# A nanobody against a helical surface of a Streptomyces protein

A tyrosine on a helix, flanked by small hydrophobic residues, arginines and aspartates, marked the binding site on the target, a putative DNA-binding protein from Streptomyces.

Target sequence: MRSDLGAGSSAIAAFFGKEGVAGIFSAVDALDLTMTQVRVLHHAAEADPELSGKEAAESVVMSMAAVSRAVDSLVRRGYLERREDLVDRRMKGITECGRRAIRYSEAVHRDMIDRFVEALPSAERERLAAALAPLMERPEIASRLPRPQSGA

Starting nanobody: EVQLLESGGGEVQPGGSLRLSCAASGFTLSSYIMSWYRQAPGKQREWVSIIIGNRYTDYAESVKGRFTISRDNAKNTLYLQMSSLRAEDTAVYYCARSRYFPGPFYNGRYVDYWGQGTLVTVKP

Structure prediction before any mutation:
């Protein structure tokens, strides 16, 4: 009995994955960045405080030349900075402007998920919340919870 | 027809407060990314604040801690609560709508509708 739960979970993940991809393309246009530049920027945020060109290329599975051009563009736009006076001056760090661009992209994606949840009938929303609650206690999931924003 | 109508501007002393309103018609405000921009005389229009969905707000560094963006979905109205106002806050303030897949915050490139603006003057 391969579970109906497994198939259902895969369908939900595919739905949000498709909507997530659409959000990434929109963020690319919104930030006036190429897809390569967006991917490098996201990995720079994860590598904080510093990301090397080799690490970036491995993380996005792209050539060093393509990554180098993306990094140069991100530095020119103010999303990344080269760290002067370090042992390896090729090290790159994300700027506050770059972090804001990522938070913006994440907020758009989260809003898409929020709209899906809010469109559910309240009984379904409550059952979903109850089903998710024990999963939120798992460290690998709990660590992904967003920090609260200042409220309205 | 899409319209954005700002109000609530006026003259205020330094340290004072104002609340700007932006009444939206022709669309559901909560379905879009909404922003405030401002333009001081002789300067480029600059981003002030953004609200995305129900939970995300952000502010230009120059106004963070003094300004609060919010909305009332029942009234289809966007707000900007301004406090601790300074002379450098003098500007025409614009309400802006972006498509759900928005343009860059900082230059307004992907704004598809602008309001006509409301003047805020902070006097000595």
């Amino acid at each position: 009995m391969r579970s109906d739960l497994g198939a259902g979970s895969s369908a939900i993940a595919a739905f949000f994955g498709k909507e997530g991809v659409a959000g990434i393309f929109s963020a690319v246009d919104a930030l006036d960045l190429t897809m390569t530049q967006v991917r490098v920027l996201h990995h720079a945020a994860e590598a904080d405080p510093e990301l090397s060109g080799k690490e970036a290329a491995e993380s996005v599975v792209m050539s060093m030349a393509a990554v180098s051009r993306a990094v140069d563009s991100l530095v020119r736009r103010g999303y990344l900075e080269r760290r002067e006076d370090l042992v390896d001056r090729r090290m790159k760090g994300i700027t506050e402007c770059g972090r804001r661009a990522i938070r913006y992209s994440e907020a758009v994606h989260r809003d898409m998920i929020d709209r899906f949840v809010e469109a559910l009938p309240s009984a379904e929303r409550e059952r979903l919340a109850a089903a998710l609650a024990p999963l939120m206690e798992r460290p690998e999931i709990a660590s992904r919870l967003p920090r609260p924003q200042s409220g309205a | 027809e899409v319209q954005l109508l700002e109000s609530g501007g006026g003259e205020v002393q330094p340290g004072g407060s104002l609340r700007l309103s932006c009444a939206a018609s022709g669309f559901t405000l909560s379905s879009y990314i909404m922003s405030w921009y401002r333009q001081a005389p002789g300067k480029q229009r600059e981003w002030v604040s953004i609200i995305i969905g129900n939970r995300y707000t952000d502010y230009a560094e120059s106004v963070k801690g003094r300004f609060t963006i919010s909305r009332d979905n029942a009234k289809n109205t966007l707000y900007l609560q301004m406090s601790s106002l300074r002379a450098e806050d003098t500007a025409v303030y614009y309400c802006a709508r972006s498509r759900y897949f928005p343009g860059p915050f900082y230059n307004g490139r992907y704004v598809d509708y602008w309001g006509q603006g409301t003047l805020v003057t902070v006097k000595p």

All structures and changes in binding were predicted by computer, and none was measured. Each mutant was compared with the reference, the best design up to that point. Substitutions were always in the nanobody, and numbering ran sequentially along each chain rather than following an antibody scheme.

## Where CDR2 and CDR3 met the helices

The first mutant changed tyrosine 56 to lysine in CDR2, and proline 104 to serine and tyrosine 106 to arginine in CDR3. Tyr56 had rested against target Arg103, Ala107 and Gln149, Pro104 against target Ala30 and Leu31, and Tyr106 against target Cys97 and Arg100. Predicted affinity fell sharply. No reliable pose emerged, perhaps because the new positive charges faced target arginines.

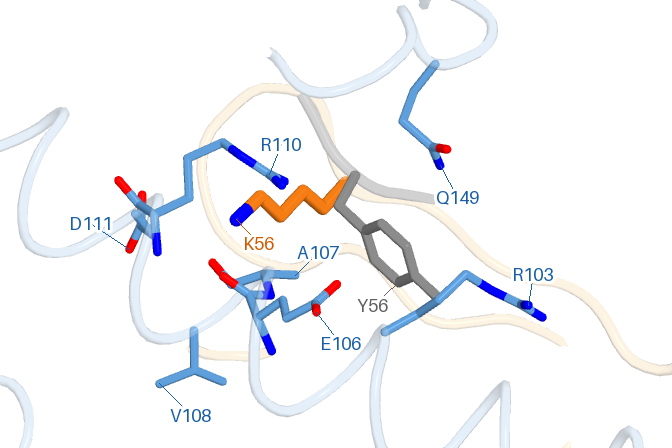
Tyrosine 56 to lysine, overlaid on the reference pose, with the old side chain gray, the new one orange and target residues including Arg103 and Ala107 blue. Dashes in these pictures mark polar contacts in a single prediction; the text follows the consensus of the predictions, so the two can differ.

Next came aspartate 58 to glutamate and proline 102 to leucine. Asp58 had formed a salt bridge with target Arg100, and Pro102 had touched target Val108. The pair was predicted to be deleterious and left the pose uncertain. Either larger side chain may have fitted poorly.

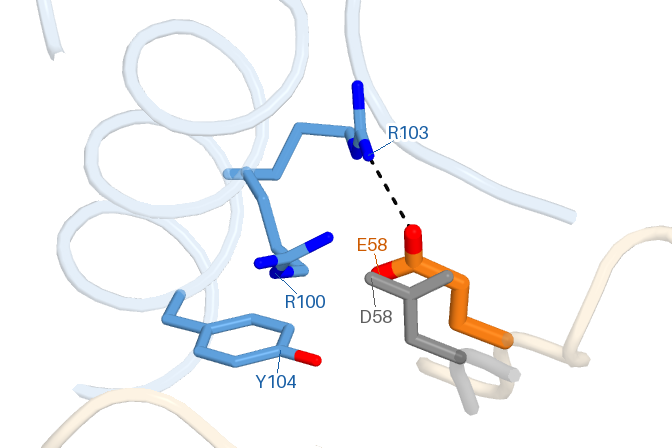
Aspartate 58 to glutamate, near target Arg100, Arg103 and Tyr104.

Tyrosine 100 to valine and tyrosine 110 to arginine replaced two CDR3 rings, the first hydrogen-bonded to target Asp111 and Met112, the second to target Asp29. This mutant was predicted to bind more weakly. It could not be placed confidently, so lost hydrogen bonds were only a possible cause.

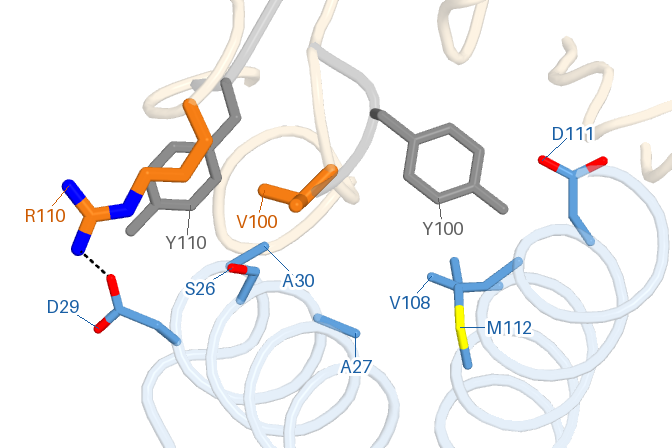
Tyrosine 100 to valine and tyrosine 110 to arginine, with target Asp29 and Asp111.

Aspartate 58 to glutamate returned with glycine 53 to isoleucine and proline 102 to alanine, at positions touching target Arg100, Asp111 (faintly) and Val108, respectively. Predicted affinity dropped steeply, with no dependable structure to explain why.

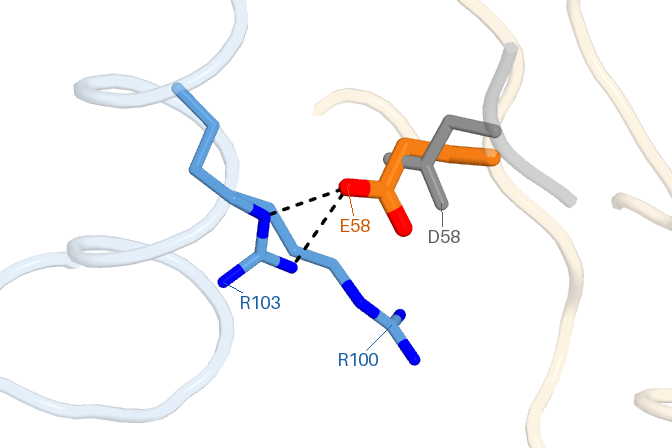
Aspartate 58 to glutamate, beside target Arg100 and Arg103.

Another mutant combined glycine 53 to serine, tyrosine 100 to phenylalanine, phenylalanine 105 to methionine and arginine 109 to asparagine. The first two positions bordered target Asp111, Phe105 lay against target Arg100 and Tyr104, and Arg109 paired with target Asp32. The set was predicted to be strongly deleterious. The pose was unresolved, though losing a hydroxyl and a salt bridge could have contributed.

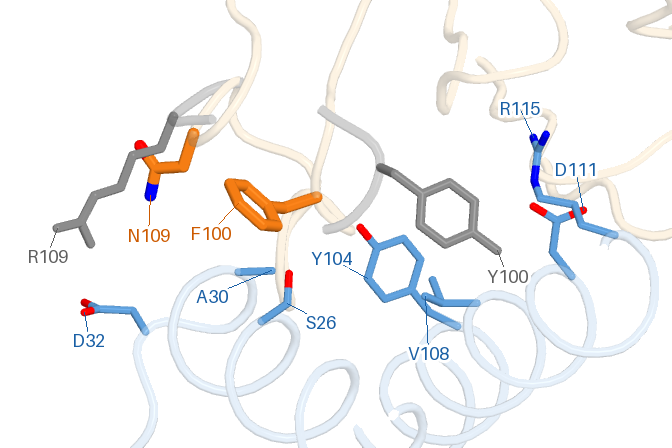
Tyrosine 100 to phenylalanine and arginine 109 to asparagine, overlaid on the reference pose near target Asp111 and Asp32.

## The polar rim and the CDR3 tip

Serine 30 to threonine in CDR1 accompanied arginine 55 to serine and tyrosine 56 to leucine. Ser30 had bonded through its backbone to target Arg115, Arg55 had paired with target Asp114, and Tyr56 had covered target Arg103 and Ala107. Much weaker binding was predicted. No credible pose formed, possibly because leucine could not replace the flat ring.

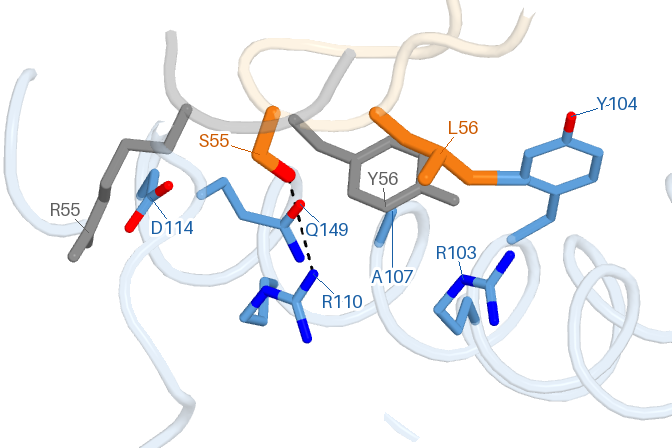
Tyrosine 56 to leucine and arginine 55 to serine, with target Arg103, Ala107 and Asp114.

Asparagine 54 to lysine, arginine 55 to tyrosine and phenylalanine 105 to tyrosine followed. The old residues had engaged target Glu118, Asp114 and the Arg100–Tyr104 patch, respectively. Predicted affinity fell, and the complex was too uncertain to suggest a cause.

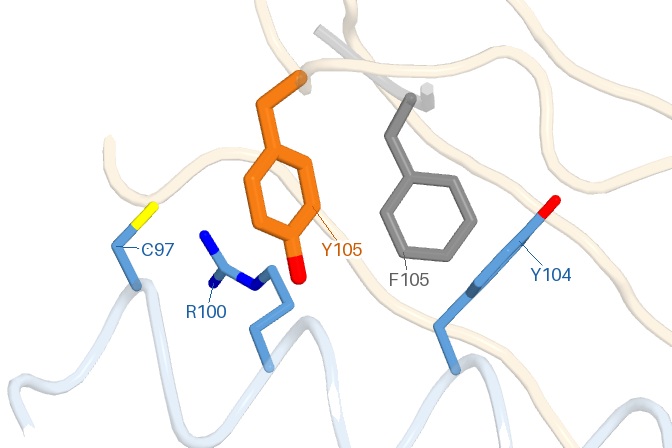
Phenylalanine 105 to tyrosine, overlaid on the reference pose near target Cys97, Arg100 and Tyr104.

The next mutant changed asparagine 54 to serine, phenylalanine 101 to leucine and tyrosine 106 to isoleucine. Asn54 and Tyr106 had hydrogen-bonded to target Glu118 and Arg100, respectively, while Phe101 lay on target Gly23 and Ser26. Predicted affinity rose, and this mutant became the reference. The new side chains made faint contacts at most, leaving the gain largely unexplained, although nanobody Pro104 replaced Phe105 against target Tyr104.

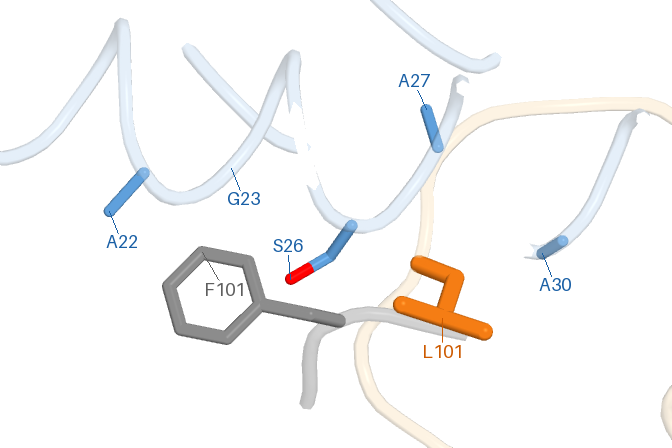
Phenylalanine 101 to leucine, near target Gly23, Ser26 and Ala30.

## The surface around target Ala30 and Val108

Isoleucine 33 to tyrosine in CDR1 was paired with phenylalanine 105 to proline. Ile33 had only grazed target Val108, and Phe105 now lacked a stable partner. The mutant was predicted to bind more tightly and became the reference. In a shifted pose, Tyr33 lay against target Ala30 and Val108. Its longer reach may have helped, as may stiffening of CDR3 by proline.

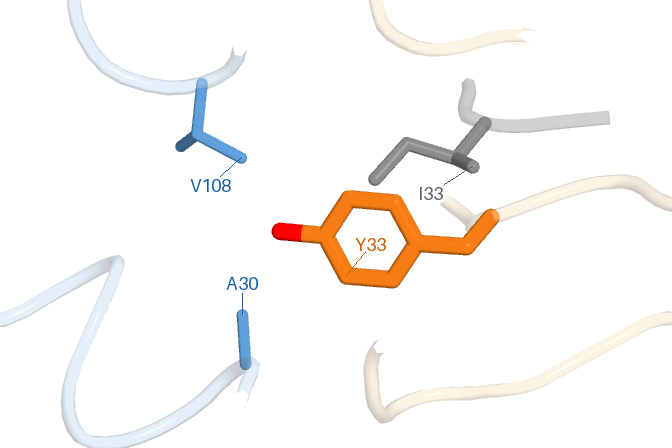
Isoleucine 33 to tyrosine, beside target Ala30 and Val108.

Tyrosine 56 to aspartate, leucine 101 to lysine and proline 104 to leucine came next. Tyr56 had contacted target Tyr104, Ala107 and Gln149; Leu101, target Ala30, Leu31 and Tyr104; and Pro104, target Gly78, Tyr79 and Cys97. Predicted affinity fell. The pose moved and Asp56 paired with target Arg110, but Lys101 and Leu104 touched little. New salt bridges apparently did not repay the lost hydrophobic packing.

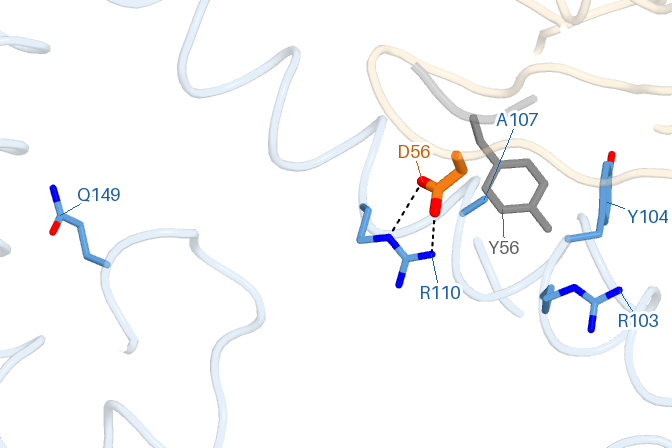
Tyrosine 56 to aspartate, with target Tyr104, Ala107 and Arg110.

Serine 31 to glycine was combined with tyrosine 100 to proline. Ser31 had no consistent partner, whereas Tyr100 lay across target Asp29, Ala30 and Asp32. The combination was predicted to be highly deleterious. No trustworthy pose remained, suggesting that this reference relied on the ring or could not accommodate proline there.

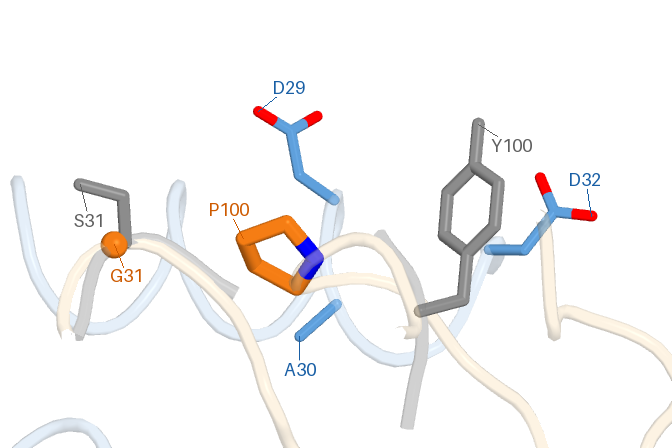
Tyrosine 100 to proline and serine 31 to glycine, overlaid on the reference pose with target Asp29, Ala30 and Asp32.

Serine 31 to glycine reappeared with arginine 99 to proline and proline 102 to lysine. Of the old residues, only Pro102 had a steady contact, with target Tyr104. These substitutions were predicted to be beneficial and were carried forward. Their own contacts were marginal at best, but the pose shifted: nanobody Tyr100 reached target Val108 and Asp111, and nanobody Asp58 paired with target Arg103. Relocating a proline may have reshaped CDR3.

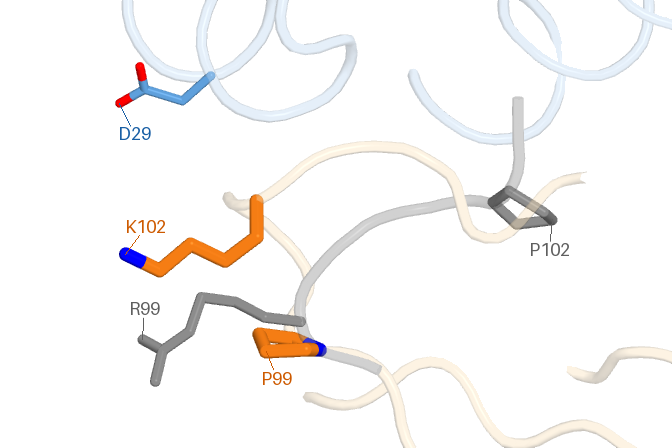
Proline 102 to lysine and arginine 99 to proline, with target Asp29 and the earlier nanobody overlaid on the new pose.

## CDR3 and the helix bearing target Tyr104

Arginine 55 to serine, tyrosine 100 to phenylalanine and leucine 101 to phenylalanine were tested together. Arg55 had paired with target Asp114 while lying near target Arg110, Tyr100 had bonded to target Asp111, and Leu101 had brushed target Ser26, Asp29 and Ala30. The set was predicted to be roughly neutral, so the reference stayed. Phe100 still touched target Val108, while Ser55 and Phe101 contacted little. Relief of arginine repulsion may have offset the lost bonds.

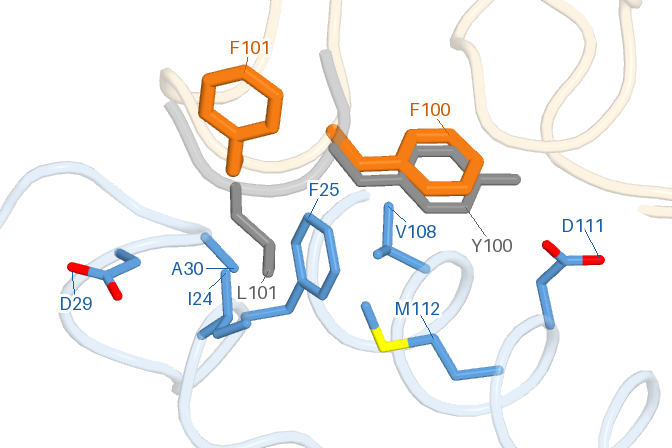
Tyrosine 100 and leucine 101 to phenylalanine, near target Asp29, Val108 and Asp111.

Another mutant changed arginine 55 to glutamate, glycine 103 to arginine, isoleucine 106 to valine and tyrosine 110 to phenylalanine. Arg55 had bonded to target Asp114, Gly103 to the target Ala30 backbone, and Tyr110 to target Asp32 and Arg77. Ile106 had nestled among target Cys97, Arg100, Ala101 and Tyr104. Predicted affinity plunged. In an altered pose, nanobody Arg103 touched target Ala30, but Val106 and Phe110 came away. Replacing the compact glycine may have displaced the loop.

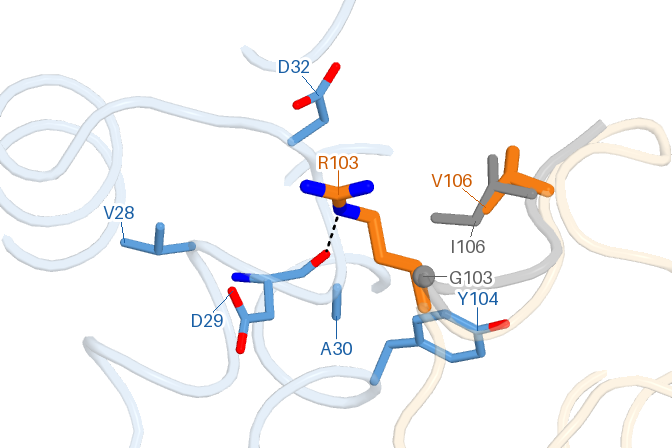
Glycine 103 to arginine and isoleucine 106 to valine, with target Ala30 and Tyr104 and the earlier nanobody overlaid on the new pose.

Isoleucine 52 to valine, arginine 55 to serine, tyrosine 100 to proline and isoleucine 106 to tryptophan followed. Both isoleucines had touched target Tyr104 and its neighbors, while Arg55 and Tyr100 had bonded to target Asp114 and Asp111. Tighter binding was predicted, making this the reference. Trp106 spanned target Leu31, Tyr79, Arg100, Ala101 and Tyr104 and hydrogen-bonded to Tyr79, plausibly filling the space better. Nanobody Tyr33 now bonded to target Asp111. That bond and the earlier change of pose may explain why Pro100 was tolerated this time.

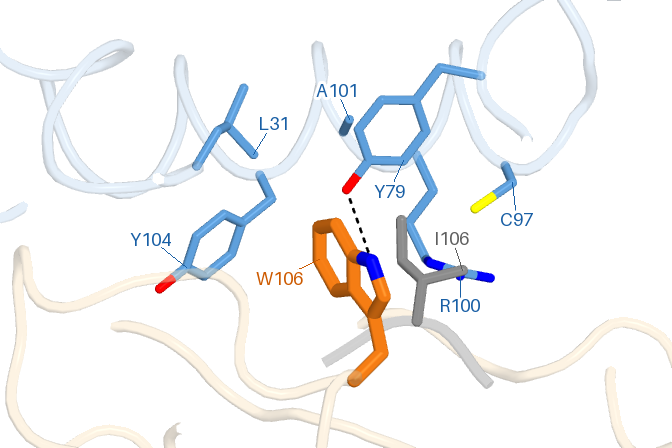
Isoleucine 106 to tryptophan, among target Leu31, Tyr79, Arg100 and Tyr104.

The next substitutions were glycine 31 to arginine, valine 52 to isoleucine, leucine 101 to glycine and tryptophan 106 to glutamate. Gly31 had bonded to target Arg115, Val52 and Trp106 had flanked target Tyr104, and Leu101 had contacted target Ser26, Asp29, Val108 and Met112. The mutant was predicted to bind far more weakly. Glu106 formed a salt bridge with target Arg100, but losing two hydrophobic anchors probably outweighed it.

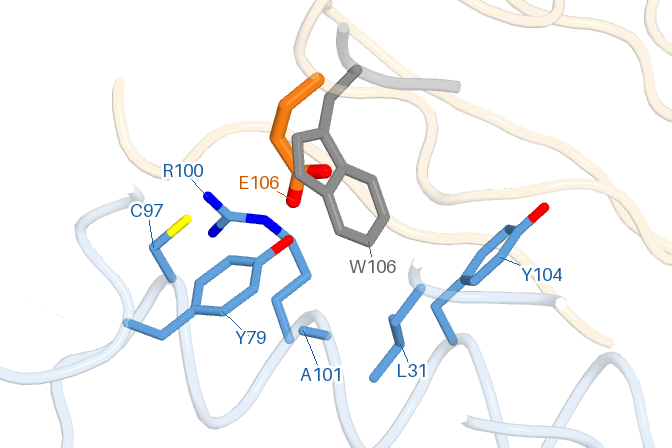
Tryptophan 106 to glutamate, among target Leu31, Tyr79 and Arg100.

In CDR1, serine 30 to tryptophan accompanied tyrosine 33 to leucine. Ser30 had skimmed target Arg115, while Tyr33 had touched target Tyr104 and Val108 and bonded to target Asp111. Predicted affinity fell. Trp30 engaged target Arg115, but Leu33 retained only target Tyr104, suggesting that the tyrosine's reach and hydroxyl mattered.

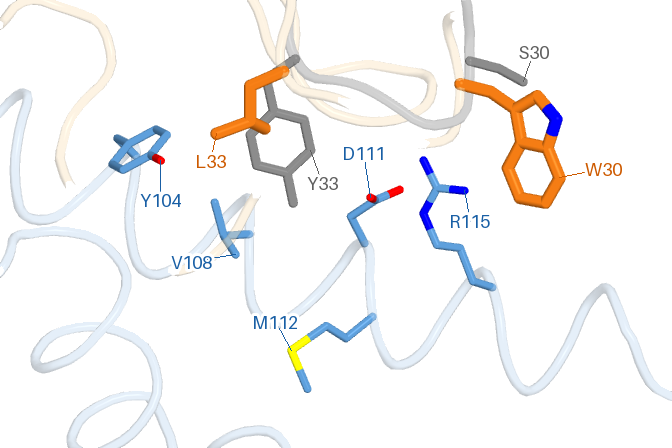
Tyrosine 33 to leucine and serine 30 to tryptophan, with target Tyr104, Asp111 and Arg115.

## The whole interface

The best design was the mutant that introduced Trp106. It carried Gly31, Tyr33, Val52, Ser54, Ser55, Pro99, Pro100, Leu101, Lys102 and Pro105 as well. Its predicted affinity was far above that of the starting nanobody, although its interface was modelled with only moderate confidence.

Final nanobody: EVQLLESGGGEVQPGGSLRLSCAASGFTLSGYYMSWYRQAPGKQREWVSIIVGSSYTDYAESVKGRFTISRDNAKNTLYLQMSSLRAEDTAVYYCARSPPLKGPPWNGRYVDYWGQGTLVTVKP

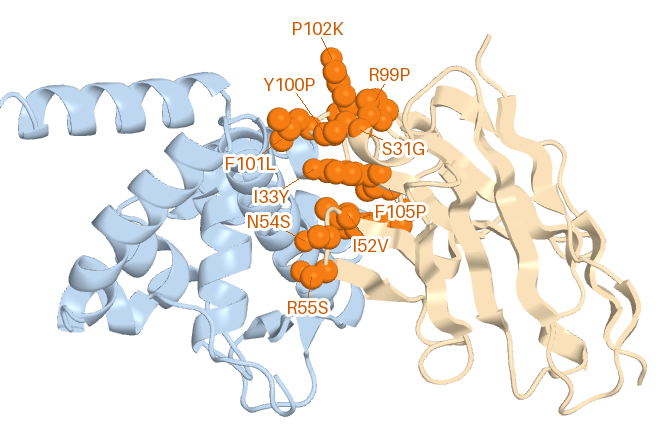
The final complex, with the target pale blue, the nanobody pale orange and side chains that differ from the start as orange spheres.

The predictions favored a binder that surrounded target Tyr104 with nonpolar and aromatic side chains. These included tryptophan at nanobody position 106, reaching target Leu31 and Tyr79, tyrosine at 33, bonding to target Asp111, and Ile50, Val52, Tyr56 and Pro105. Nearby, nanobody position 101 suited a hydrophobic residue, while Asp58 and Tyr110 supplied polar partners for target Arg103 and Asp32.

Because substitutions always came in groups, each assignment remained an inference. On that evidence, the predictions disfavored removing the tyrosines at nanobody positions 33, 56 and 110, lengthening Asp58, enlarging Gly103, and trading packing for charge at 56, 101 or 106, even when a new salt bridge formed.